# Mutating a nanobody against a RelE/StbE family toxin

The surface covered by the nanobody combined two kinds of chemistry: helices lined with positively charged arginines, and a hydrophobic patch where helix met strand. It belonged to an addiction module toxin of the RelE/StbE family from Alphaproteobacteria, and the sequence used may represent only one domain. All structures and outcomes described here were computed, and none was tested in the laboratory.

Target sequence: MRIRATSSAERDLVGIRRYISVDNPRAAQRVVGRIRSSAMRLVDQPEIGRPGERDGTREWVVSGLPYIIVYRVDWTRAEIVLLNVFHGAQDR

Starting nanobody (VHH) sequence: QVQLVESGGGLVQPGGRLRLSCAASGFTFSIFEMQWYRQSPGTERELVAAIDGGDGRTDYGDSVKGRFTISRDNAKTTVYLEMNSLKPEDTATYYCSADGLLAQYWGRGTQVTVSS

The two are predicted to dock like this:
Amino acid sequence: MRIRATSSAERDLVGIRRYISVDNPRAAQRVVGRIRSSAMRLVDQPEIGRPGERDGTREWVVSGLPYIIVYRVDWTRAEIVLLNVFHGAQDR
Amino acid sequence: QVQLVESGGGLVQPGGRLRLSCAASGFTFSIFEMQWYRQSPGTERELVAAIDGGDGRTDYGDSVKGRFTISRDNAKTTVYLEMNSLKPEDTATYYCSADGLLAQYWGRGTQVTVSS
């Protein structure tokens, strides 16, 4: 499976990094790395996430962190598309 | 494809100044956080400075606060590091970086040497 991130997903990550960096830049780097590692699992396990709130999307919870990756699987193109990353307590 | 190309390194005396540039291509520059890292032989890479793609908020490592300034020019897709009051401890290879959801991208580095 190929994997790509939309501009919206990249923007979400930048916001998360910025939010954490206010108090702890080193922690921000660790969180970004863990979100990345968690997203890469979808290459091997495209359906590991639960069905998402929007039709055709799935949600994958980053283990041990309150972050959720929203994605879709395009089976015709063999592609995983990362749509958003948000904090589990955020309104979506 | 992503490219990050640093320039502006060199040899400078203690107390001197340098300005590094990093020309970027292959991604939507204006939304990415851009970063400078540095590394001396035998040490881990350390974050020197970062600048947000949105509101341009900056962050600095403790050892460079007040001496270094990061800035960006989105029209030229270039990030800068202004280095003032340089110390021998600032001697390192300086790397430009863009940290995305799927990968962290790196330039090849530029050498900065501070020596009398």

Residues are numbered sequentially along each chain, not by an antibody scheme. In the starting model, the binder's three complementarity-determining regions (CDRs) all met the target. Glu33 of CDR1 formed a salt bridge with target Arg17, while Asp52 and Asp55 of CDR2 paired with target Arg18. In CDR3, Asp99 bridged target Arg17 and Arg36, and Leu101 and Leu102 lay on the hydrophobic patch.

Each mutant was built from and compared with the template, meaning the best design up to that point.

## Mutant 1: p.Gly100His and p.Ala103Trp

Together, p.Gly100His and p.Ala103Trp were predicted to be strongly deleterious. In the template's CDR3, Gly100 made a backbone hydrogen bond to target Arg36, and Ala103 grazed the same arginine. The mutant could not be placed reliably on the target. Two rings in place of two very small residues may have crowded the loop, but their effects could not be separated.

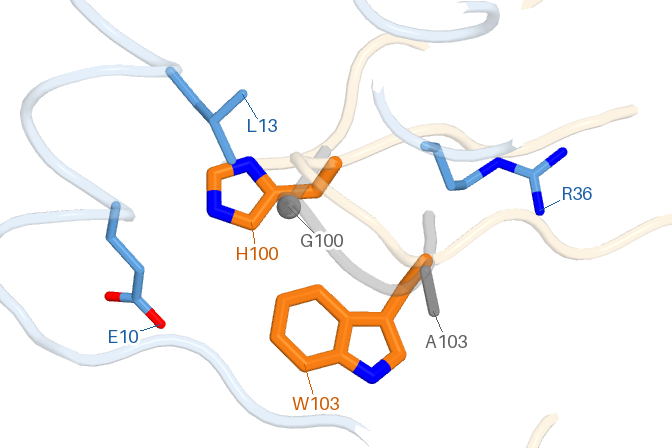
Binder mutations p.Gly100His and p.Ala103Trp near target Glu10, Leu13 and Arg36, with old side chains in gray, new ones in orange and target residues in blue. The close-ups each come from a single predicted structure, whose polar contacts are dashed; the text counts only contacts that most of the models share.

## Mutant 2: p.Ala103Lys

Predicted affinity fell with p.Ala103Lys. The light contact between Ala103 and target Arg36 gave way to an uncertain binding mode. Lysine would have brought a long, positive side chain close to a positive arginine, so repulsion or crowding was a plausible cause. The template kept its alanine.

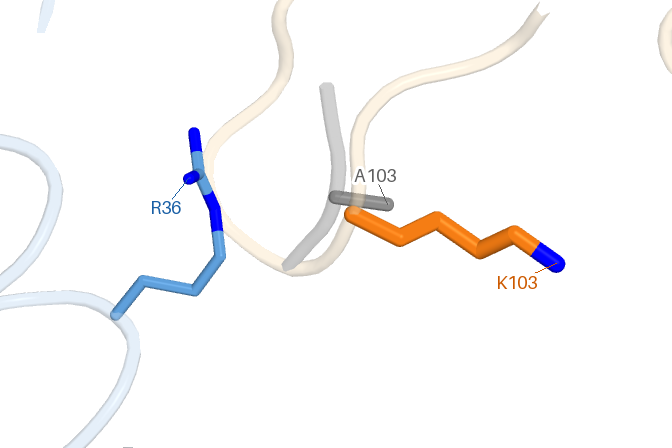
Binder mutation p.Ala103Lys beside target Arg36.

## Mutant 3: p.Leu102Asn

The CDR3 mutation p.Leu102Asn was predicted to be severely deleterious and was discarded. Leu102 had rested against Ile3, Arg4, Ala5 and Leu82 on the target's strands, whereas the mutant found no convincing orientation. Asparagine is close to leucine in size, but its amide prefers water or hydrogen-bond partners and probably suited this largely nonpolar surface poorly.

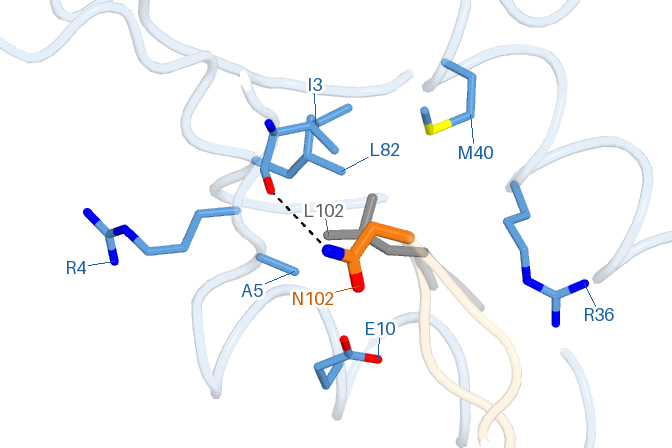
Binder mutation p.Leu102Asn with target residues including Ile3, Arg4, Ala5 and Leu82.

## Mutant 4: p.Thr28Asp

In CDR1, p.Thr28Asp was predicted to be neutral. Threonine had only brushed target Ser7, and aspartate formed a hydrogen bond with it. An exposed hydrogen bond often does little more than replace one made with water, which may explain the lack of gain. The template was unchanged.

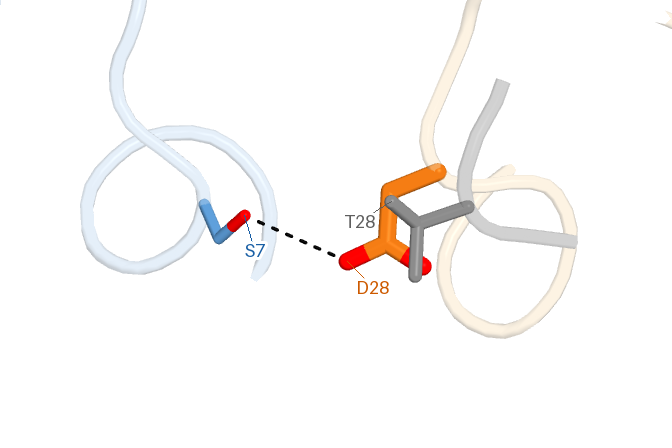
Binder mutation p.Thr28Asp beside target Ser7.

## Mutant 5: p.Gly100Ser

Predicted affinity rose with p.Gly100Ser, and this mutant became the template. Serine kept glycine's backbone hydrogen bond to target Arg36, so the contact changes lay elsewhere. Binder Glu33 gained packing on target Val14 and a salt bridge to Arg18, and Glu44, in the binder's framework, paired with target Arg26. Binder Ile31, Phe32 and Arg57 lost their packing on target Ser7, Glu10 and Arg18, respectively. Serine is less flexible than glycine and may have settled CDR3 in a way that favored the new charge pairs.

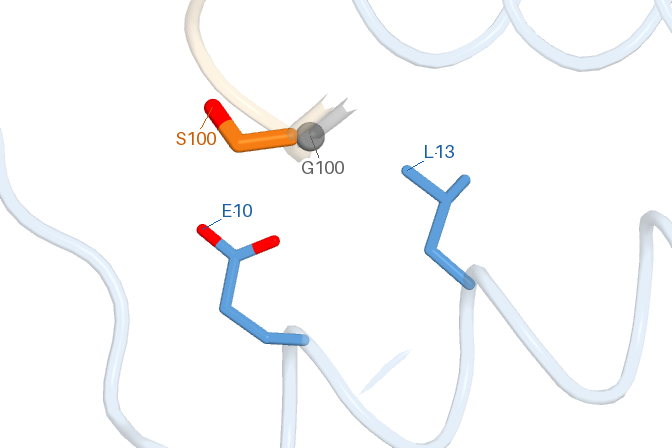
Binder mutation p.Gly100Ser near target Glu10 and Leu13.

## Mutant 6: p.Ser100Thr

With p.Ser100Thr, predicted affinity fell sharply. The backbone hydrogen bond to target Arg36 survived, but the contacts that Glu33 and Glu44 had gained with serine disappeared. Instead, binder Ile31 leaned on target Arg11, and Phe32 on target Glu10 and Val14. Threonine's extra methyl group branches close to the backbone and may have shifted the binder, suggesting room only for something as small as glycine or serine. Ser100 stayed.

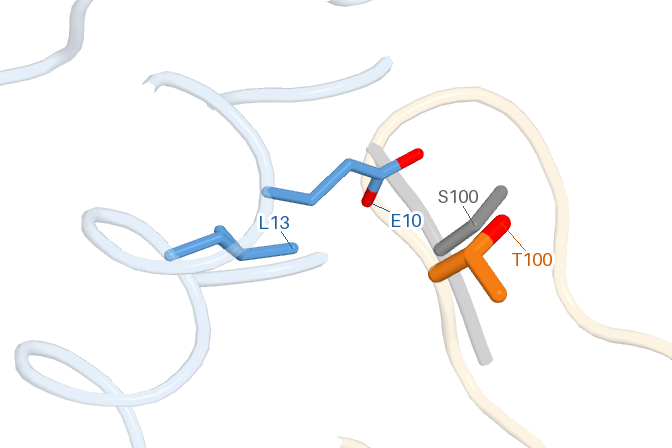
Binder mutation p.Ser100Thr near target Glu10 and Leu13.

## Mutant 7: p.Arg57Lys and p.Leu101Phe

The combination of p.Arg57Lys and p.Leu101Phe was predicted to be highly deleterious and was dropped. Arg57 in CDR2 had made a backbone hydrogen bond with target Arg18 despite their like charges. Leu101 had nestled among target Ala5, Ala9, Leu13, Leu82 and Val85, with a backbone hydrogen bond to Glu10. No dependable complex emerged for the mutant. Lysine preserved the positive charge and phenylalanine added bulk, but neither could be singled out as the cause.

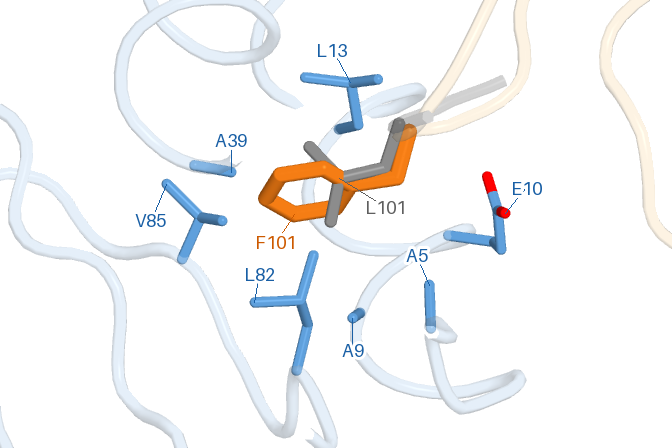
Binder mutation p.Leu101Phe among target residues including Ala5, Ala9, Leu13, Leu82 and Val85.

## Mutant 8: p.Leu102Phe

A large fall in predicted affinity followed p.Leu102Phe. Leucine had packed against target Ile3 and Arg4 in this template, while the mutant's position on the target was uncertain. Since both a polar amide and a hydrophobic ring had fared badly here, the site seemed to require leucine's shape as well as its nonpolar character. Leu102 was retained.

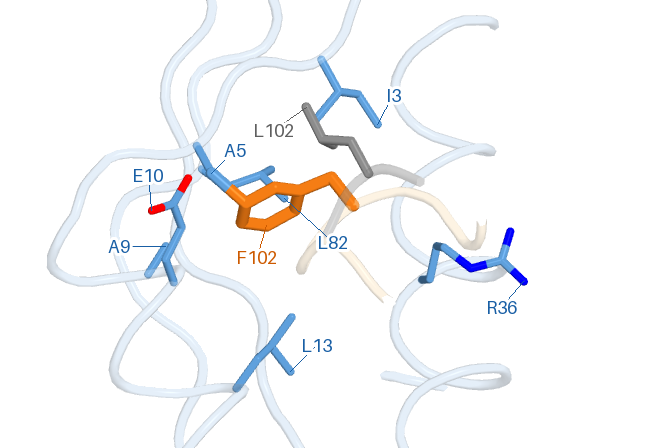
Binder mutation p.Leu102Phe with target residues including Ile3, Ala5 and Leu82.

## Mutant 9: p.Ala50Arg

In CDR2, p.Ala50Arg was predicted to be strongly deleterious, so the template stood. Ala50 had lain at the edge of contact with target Arg17 and Arg18, and the mutant yielded no trustworthy arrangement. A much larger side chain probably lacked room there, and its positive charge would have faced more positive charge.

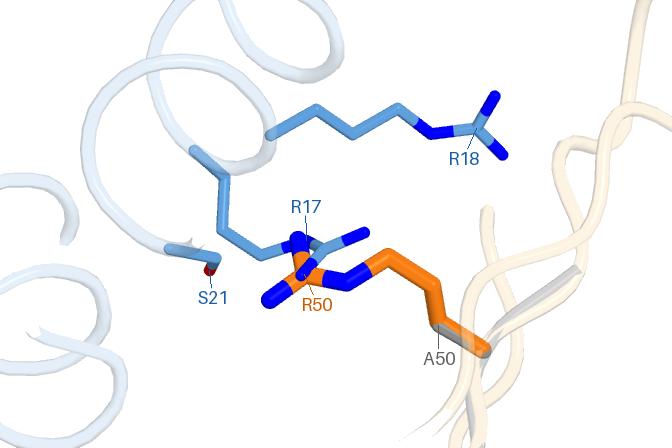
Binder mutation p.Ala50Arg, overlaid on the template's pose, near target Arg17, Arg18 and Ser21.

## Mutant 10: p.Asp59Glu and p.Leu101Pro

Predicted affinity fell steeply when p.Asp59Glu was paired with p.Leu101Pro, and neither was kept. Asp59 in CDR2 had formed salt bridges with target Arg17 and Arg18, and Leu101 had occupied the hydrophobic pocket. The mutant could not be positioned with confidence. Proline has a shorter reach than leucine, constrains the backbone and lacks an amide hydrogen to donate, making it a plausible culprit. However, the longer acid at position 59 was never tested alone.

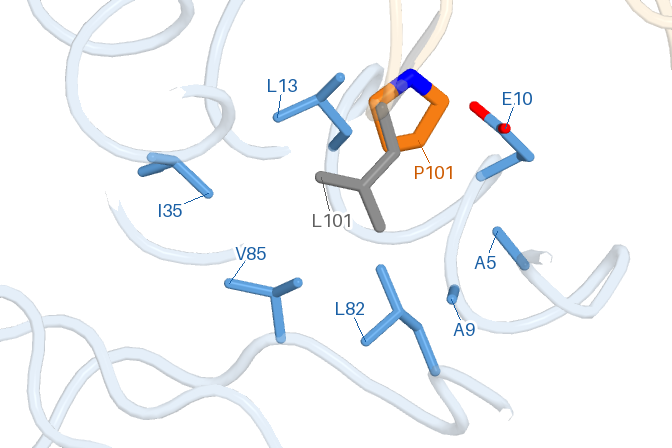
Binder mutation p.Leu101Pro, overlaid on the template's pose, with target residues including Ala9, Glu10, Leu13 and Leu82.

## Mutant 11: p.Ile51Asn

The CDR2 mutation p.Ile51Asn was predicted to be deleterious and was set aside. Isoleucine had just reached target Arg18, and asparagine made no lasting target contact. Binder Arg57 lost its backbone hydrogen bond with that arginine, although Ile31 and Phe32 regained packing on target Ser7 and Glu10, and binder Gln104 hydrogen-bonded to target Gln29. Position 51 usually faces a nanobody's core, so a polar residue may have loosened the support for CDR2.

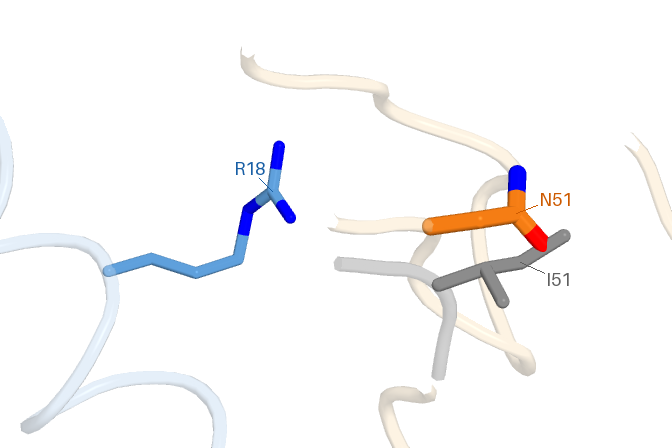
Binder mutation p.Ile51Asn near target Arg18.

## Mutant 12: p.Gly54Ala and p.Arg57Ile

Introduced together in CDR2, p.Gly54Ala and p.Arg57Ile were predicted to be beneficial, and both entered the template. Gly54 had made no persistent target contact, whereas alanine lightly touched target Arg11. Ile57 kept the backbone hydrogen bond with target Arg18 and packed against that residue, replacing a close approach of like charges. Relief of repulsion was an attractive explanation, but a contribution from Ala54 could not be excluded.

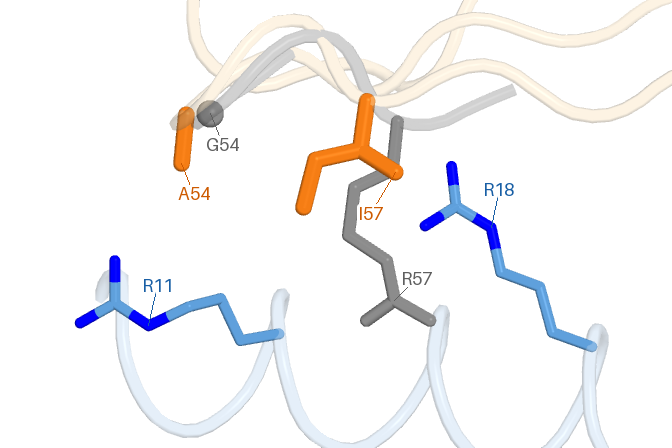
Binder mutations p.Gly54Ala and p.Arg57Ile near target Arg11 and Arg18.

## Mutant 13: p.Asp59Ile

Predicted affinity fell with p.Asp59Ile. Aspartate's salt bridges to target Arg17 and Arg18 were exchanged for packing on target Ser21. Binder Asp99 picked up a salt bridge to Arg17, apparently without making up the loss. This position seemed to need charge pairing more than nonpolar contact, and Asp59 remained.

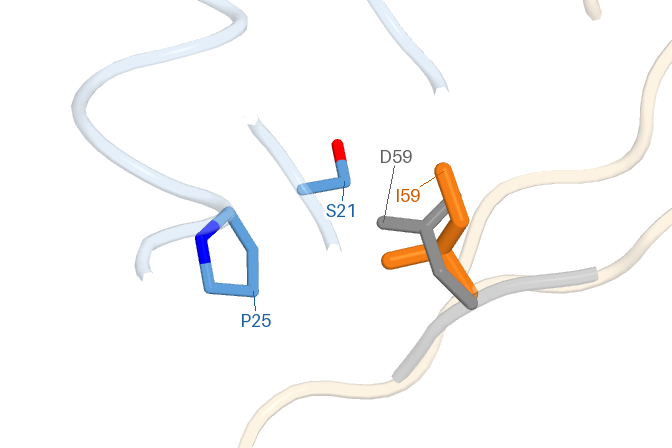
Binder mutation p.Asp59Ile near target Ser21 and Pro25, with the template overlaid on the mutant's pose.

## Mutant 14: p.Asp99Glu

In CDR3, p.Asp99Glu was predicted to be beneficial and was carried forward. Both acids formed a salt bridge with target Arg36, but with glutamate, binder Leu101 also gained a backbone hydrogen bond to that arginine. Binder Glu33 lost its packing on target Arg17, as did Leu101 on target Val85. The extra methylene group may have let the salt bridge hold while the loop's backbone met Arg36 more favorably.

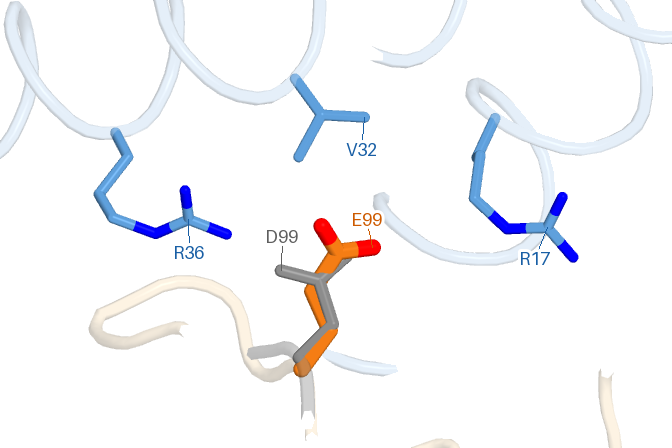
Binder mutation p.Asp99Glu with target Arg17, Val32 and Arg36.

## Mutant 15: p.Thr58Ala

Predicted affinity rose with p.Thr58Ala in CDR2, giving a new template. Threonine had skimmed target Arg18, and alanine made no consistent target contact. Elsewhere, binder Glu33 and Leu101 recovered their packing on target Arg17 and Val85, and binder Asp52 settled against target Val14, while Glu33 lost its salt bridge to Arg18. The gain was presumably indirect, as the contacts at position 58 did not explain it.

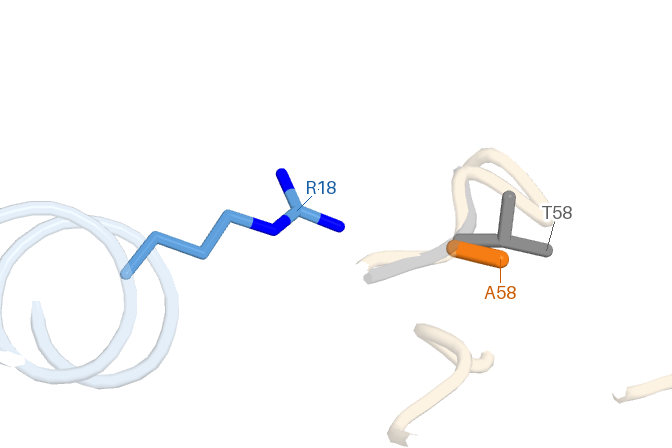
Binder mutation p.Thr58Ala near target Arg18.

## Mutant 16: p.Asp59Tyr

The mutation p.Asp59Tyr was predicted to be severely deleterious and was not adopted. Tyrosine packed on target Arg17 and Ser21 but gave up the salt bridges to Arg17 and Arg18. Binder Glu99 paired with Arg17, much as Asp99 had in the isoleucine mutant. Aromatic rings can interact well with arginine, yet here a negative charge appeared far more valuable.

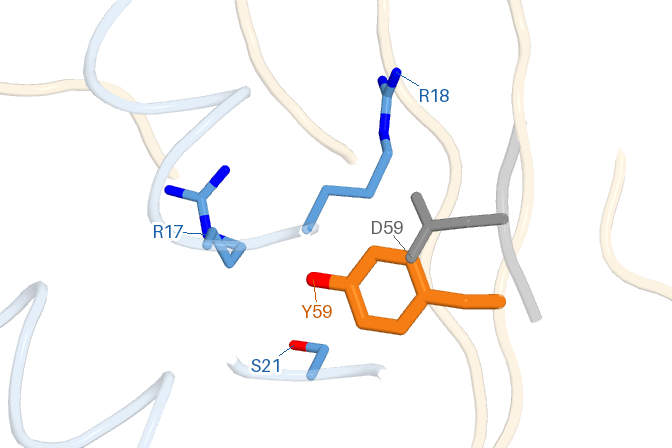
Binder mutation p.Asp59Tyr with target Arg17, Arg18 and Ser21.

## Mutant 17: p.Leu101Arg

With p.Leu101Arg, predicted affinity fell drastically. Leucine had packed on target Ala5, Ala9, Leu13, Leu82 and Val85 while making backbone hydrogen bonds to Glu10 and Arg36. The mutant had no well-defined binding mode. Burying a long, charged side chain in this nonpolar pocket would probably have been costly, and the template kept Leu101.

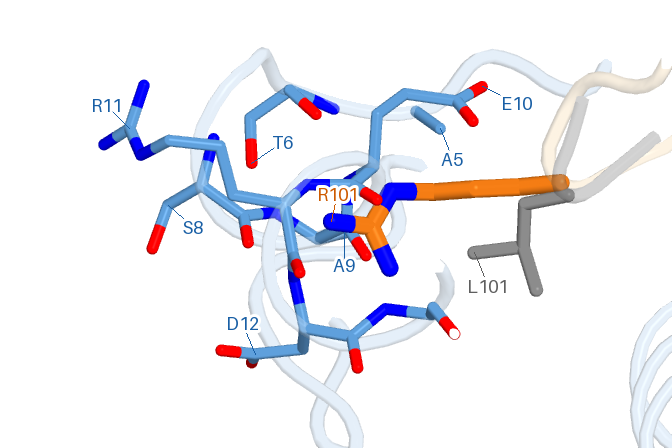
Binder mutation p.Leu101Arg, overlaid on the template's pose, with target residues including Ala5, Ala9, Glu10 and Leu13.

## Mutant 18: p.Ala50Val

The mutation p.Ala50Val was predicted to be strongly deleterious and was rejected. Alanine's faint contact with target Arg17 became an equally faint one with Arg18. Binder Glu33 and Asp52 both came away from target Val14, and Asp59 lost its salt bridge to Arg17. Because valine is uncharged, added bulk alone seemed sufficient to disturb the surrounding acids.

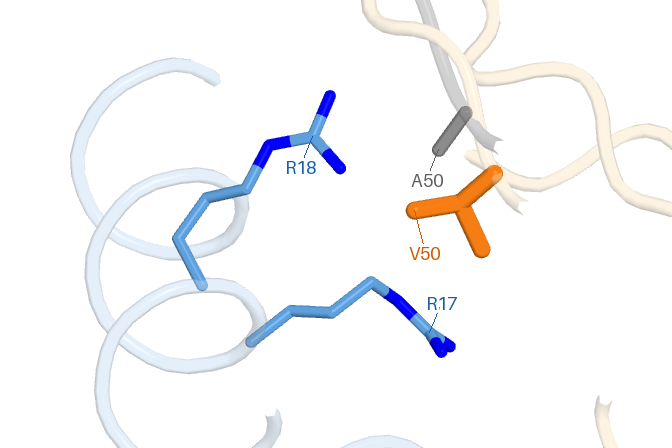
Binder mutation p.Ala50Val near target Arg17 and Arg18.

## Mutant 19: p.Ala50Tyr and p.Leu101Phe

Combining p.Ala50Tyr with p.Leu101Phe caused a large fall in predicted affinity, leaving the template unchanged. Tyr50 packed on target Arg18, where alanine had only grazed Arg17. Phe101 kept leucine's contacts and also reached target Ile35. However, binder Asp59 lost its salt bridges to Arg17 and Arg18, and Asp52 left target Val14, although Glu99 paired with Arg17. The resemblance to the valine mutant suggested crowding at position 50, but phenylalanine, never tested alone at 101, may have contributed.

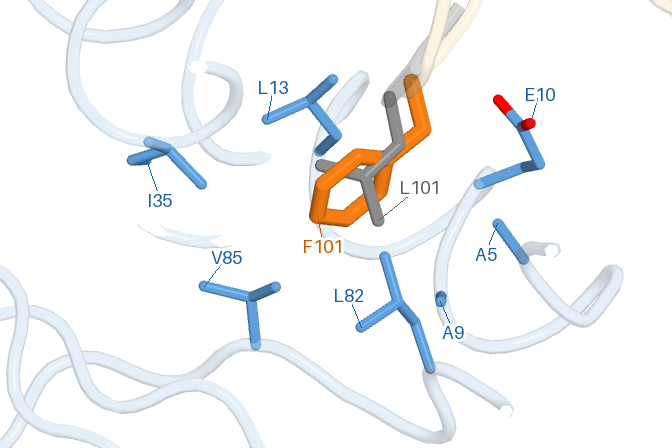
Binder mutation p.Leu101Phe among target residues including Leu13, Ile35, Leu82 and Val85.

## What the predictions favored against this target

The best design was mutant 15, which carried p.Gly54Ala, p.Arg57Ile, p.Thr58Ala, p.Asp99Glu and p.Gly100Ser. Its predicted affinity was far above that of the starting nanobody, and its interface was modelled with confidence.

Final sequence: QVQLVESGGGLVQPGGRLRLSCAASGFTFSIFEMQWYRQSPGTERELVAAIDGADGIADYGDSVKGRFTISRDNAKTTVYLEMNSLKPEDTATYYCSAESLLAQYWGRGTQVTVSS

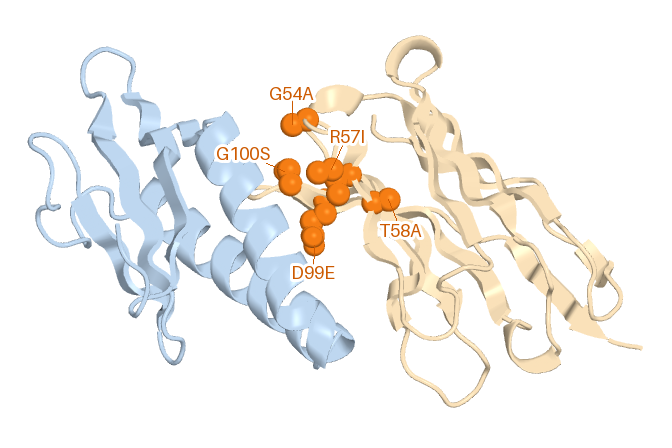
The whole final complex, with the target in pale blue, the binder in pale orange and side chains that differ from the start as orange spheres.

On the hydrophobic patch, the predictions favored two leucines. Binder Leu101 filled the pocket of target Ala5, Ala9, Leu13, Leu82 and Val85, and Leu102 covered target Ile3 and Arg4. Arginine at 101 and asparagine or phenylalanine at 102 were strongly disfavored. Proline and phenylalanine at 101 fared badly too, though only ever alongside other mutations.

Along the helices, the predictions favored acids facing arginines. Binder Glu33 paired with target Arg17, Asp55 with Arg18, Asp59 with both, Glu44 with Arg26 and Glu99 with Arg36. The evidence was most direct at 59, where uncharged replacements did worse, and at 99, where glutamate outperformed aspartate. Packing completed the interface, with binder Glu33 and Asp52 on target Val14, Tyr37 on Gln29, Glu99 on Val32 and Ile57 on Arg18.

Between these contacts, the predictions favored small side chains, with alanine at 50, 58 and 103 and serine at 100, supported by a nonpolar residue at 51. The changes to avoid were extra bulk at 50 or 100, loss of the negative charge at 59, and new positive charge facing the target's arginines.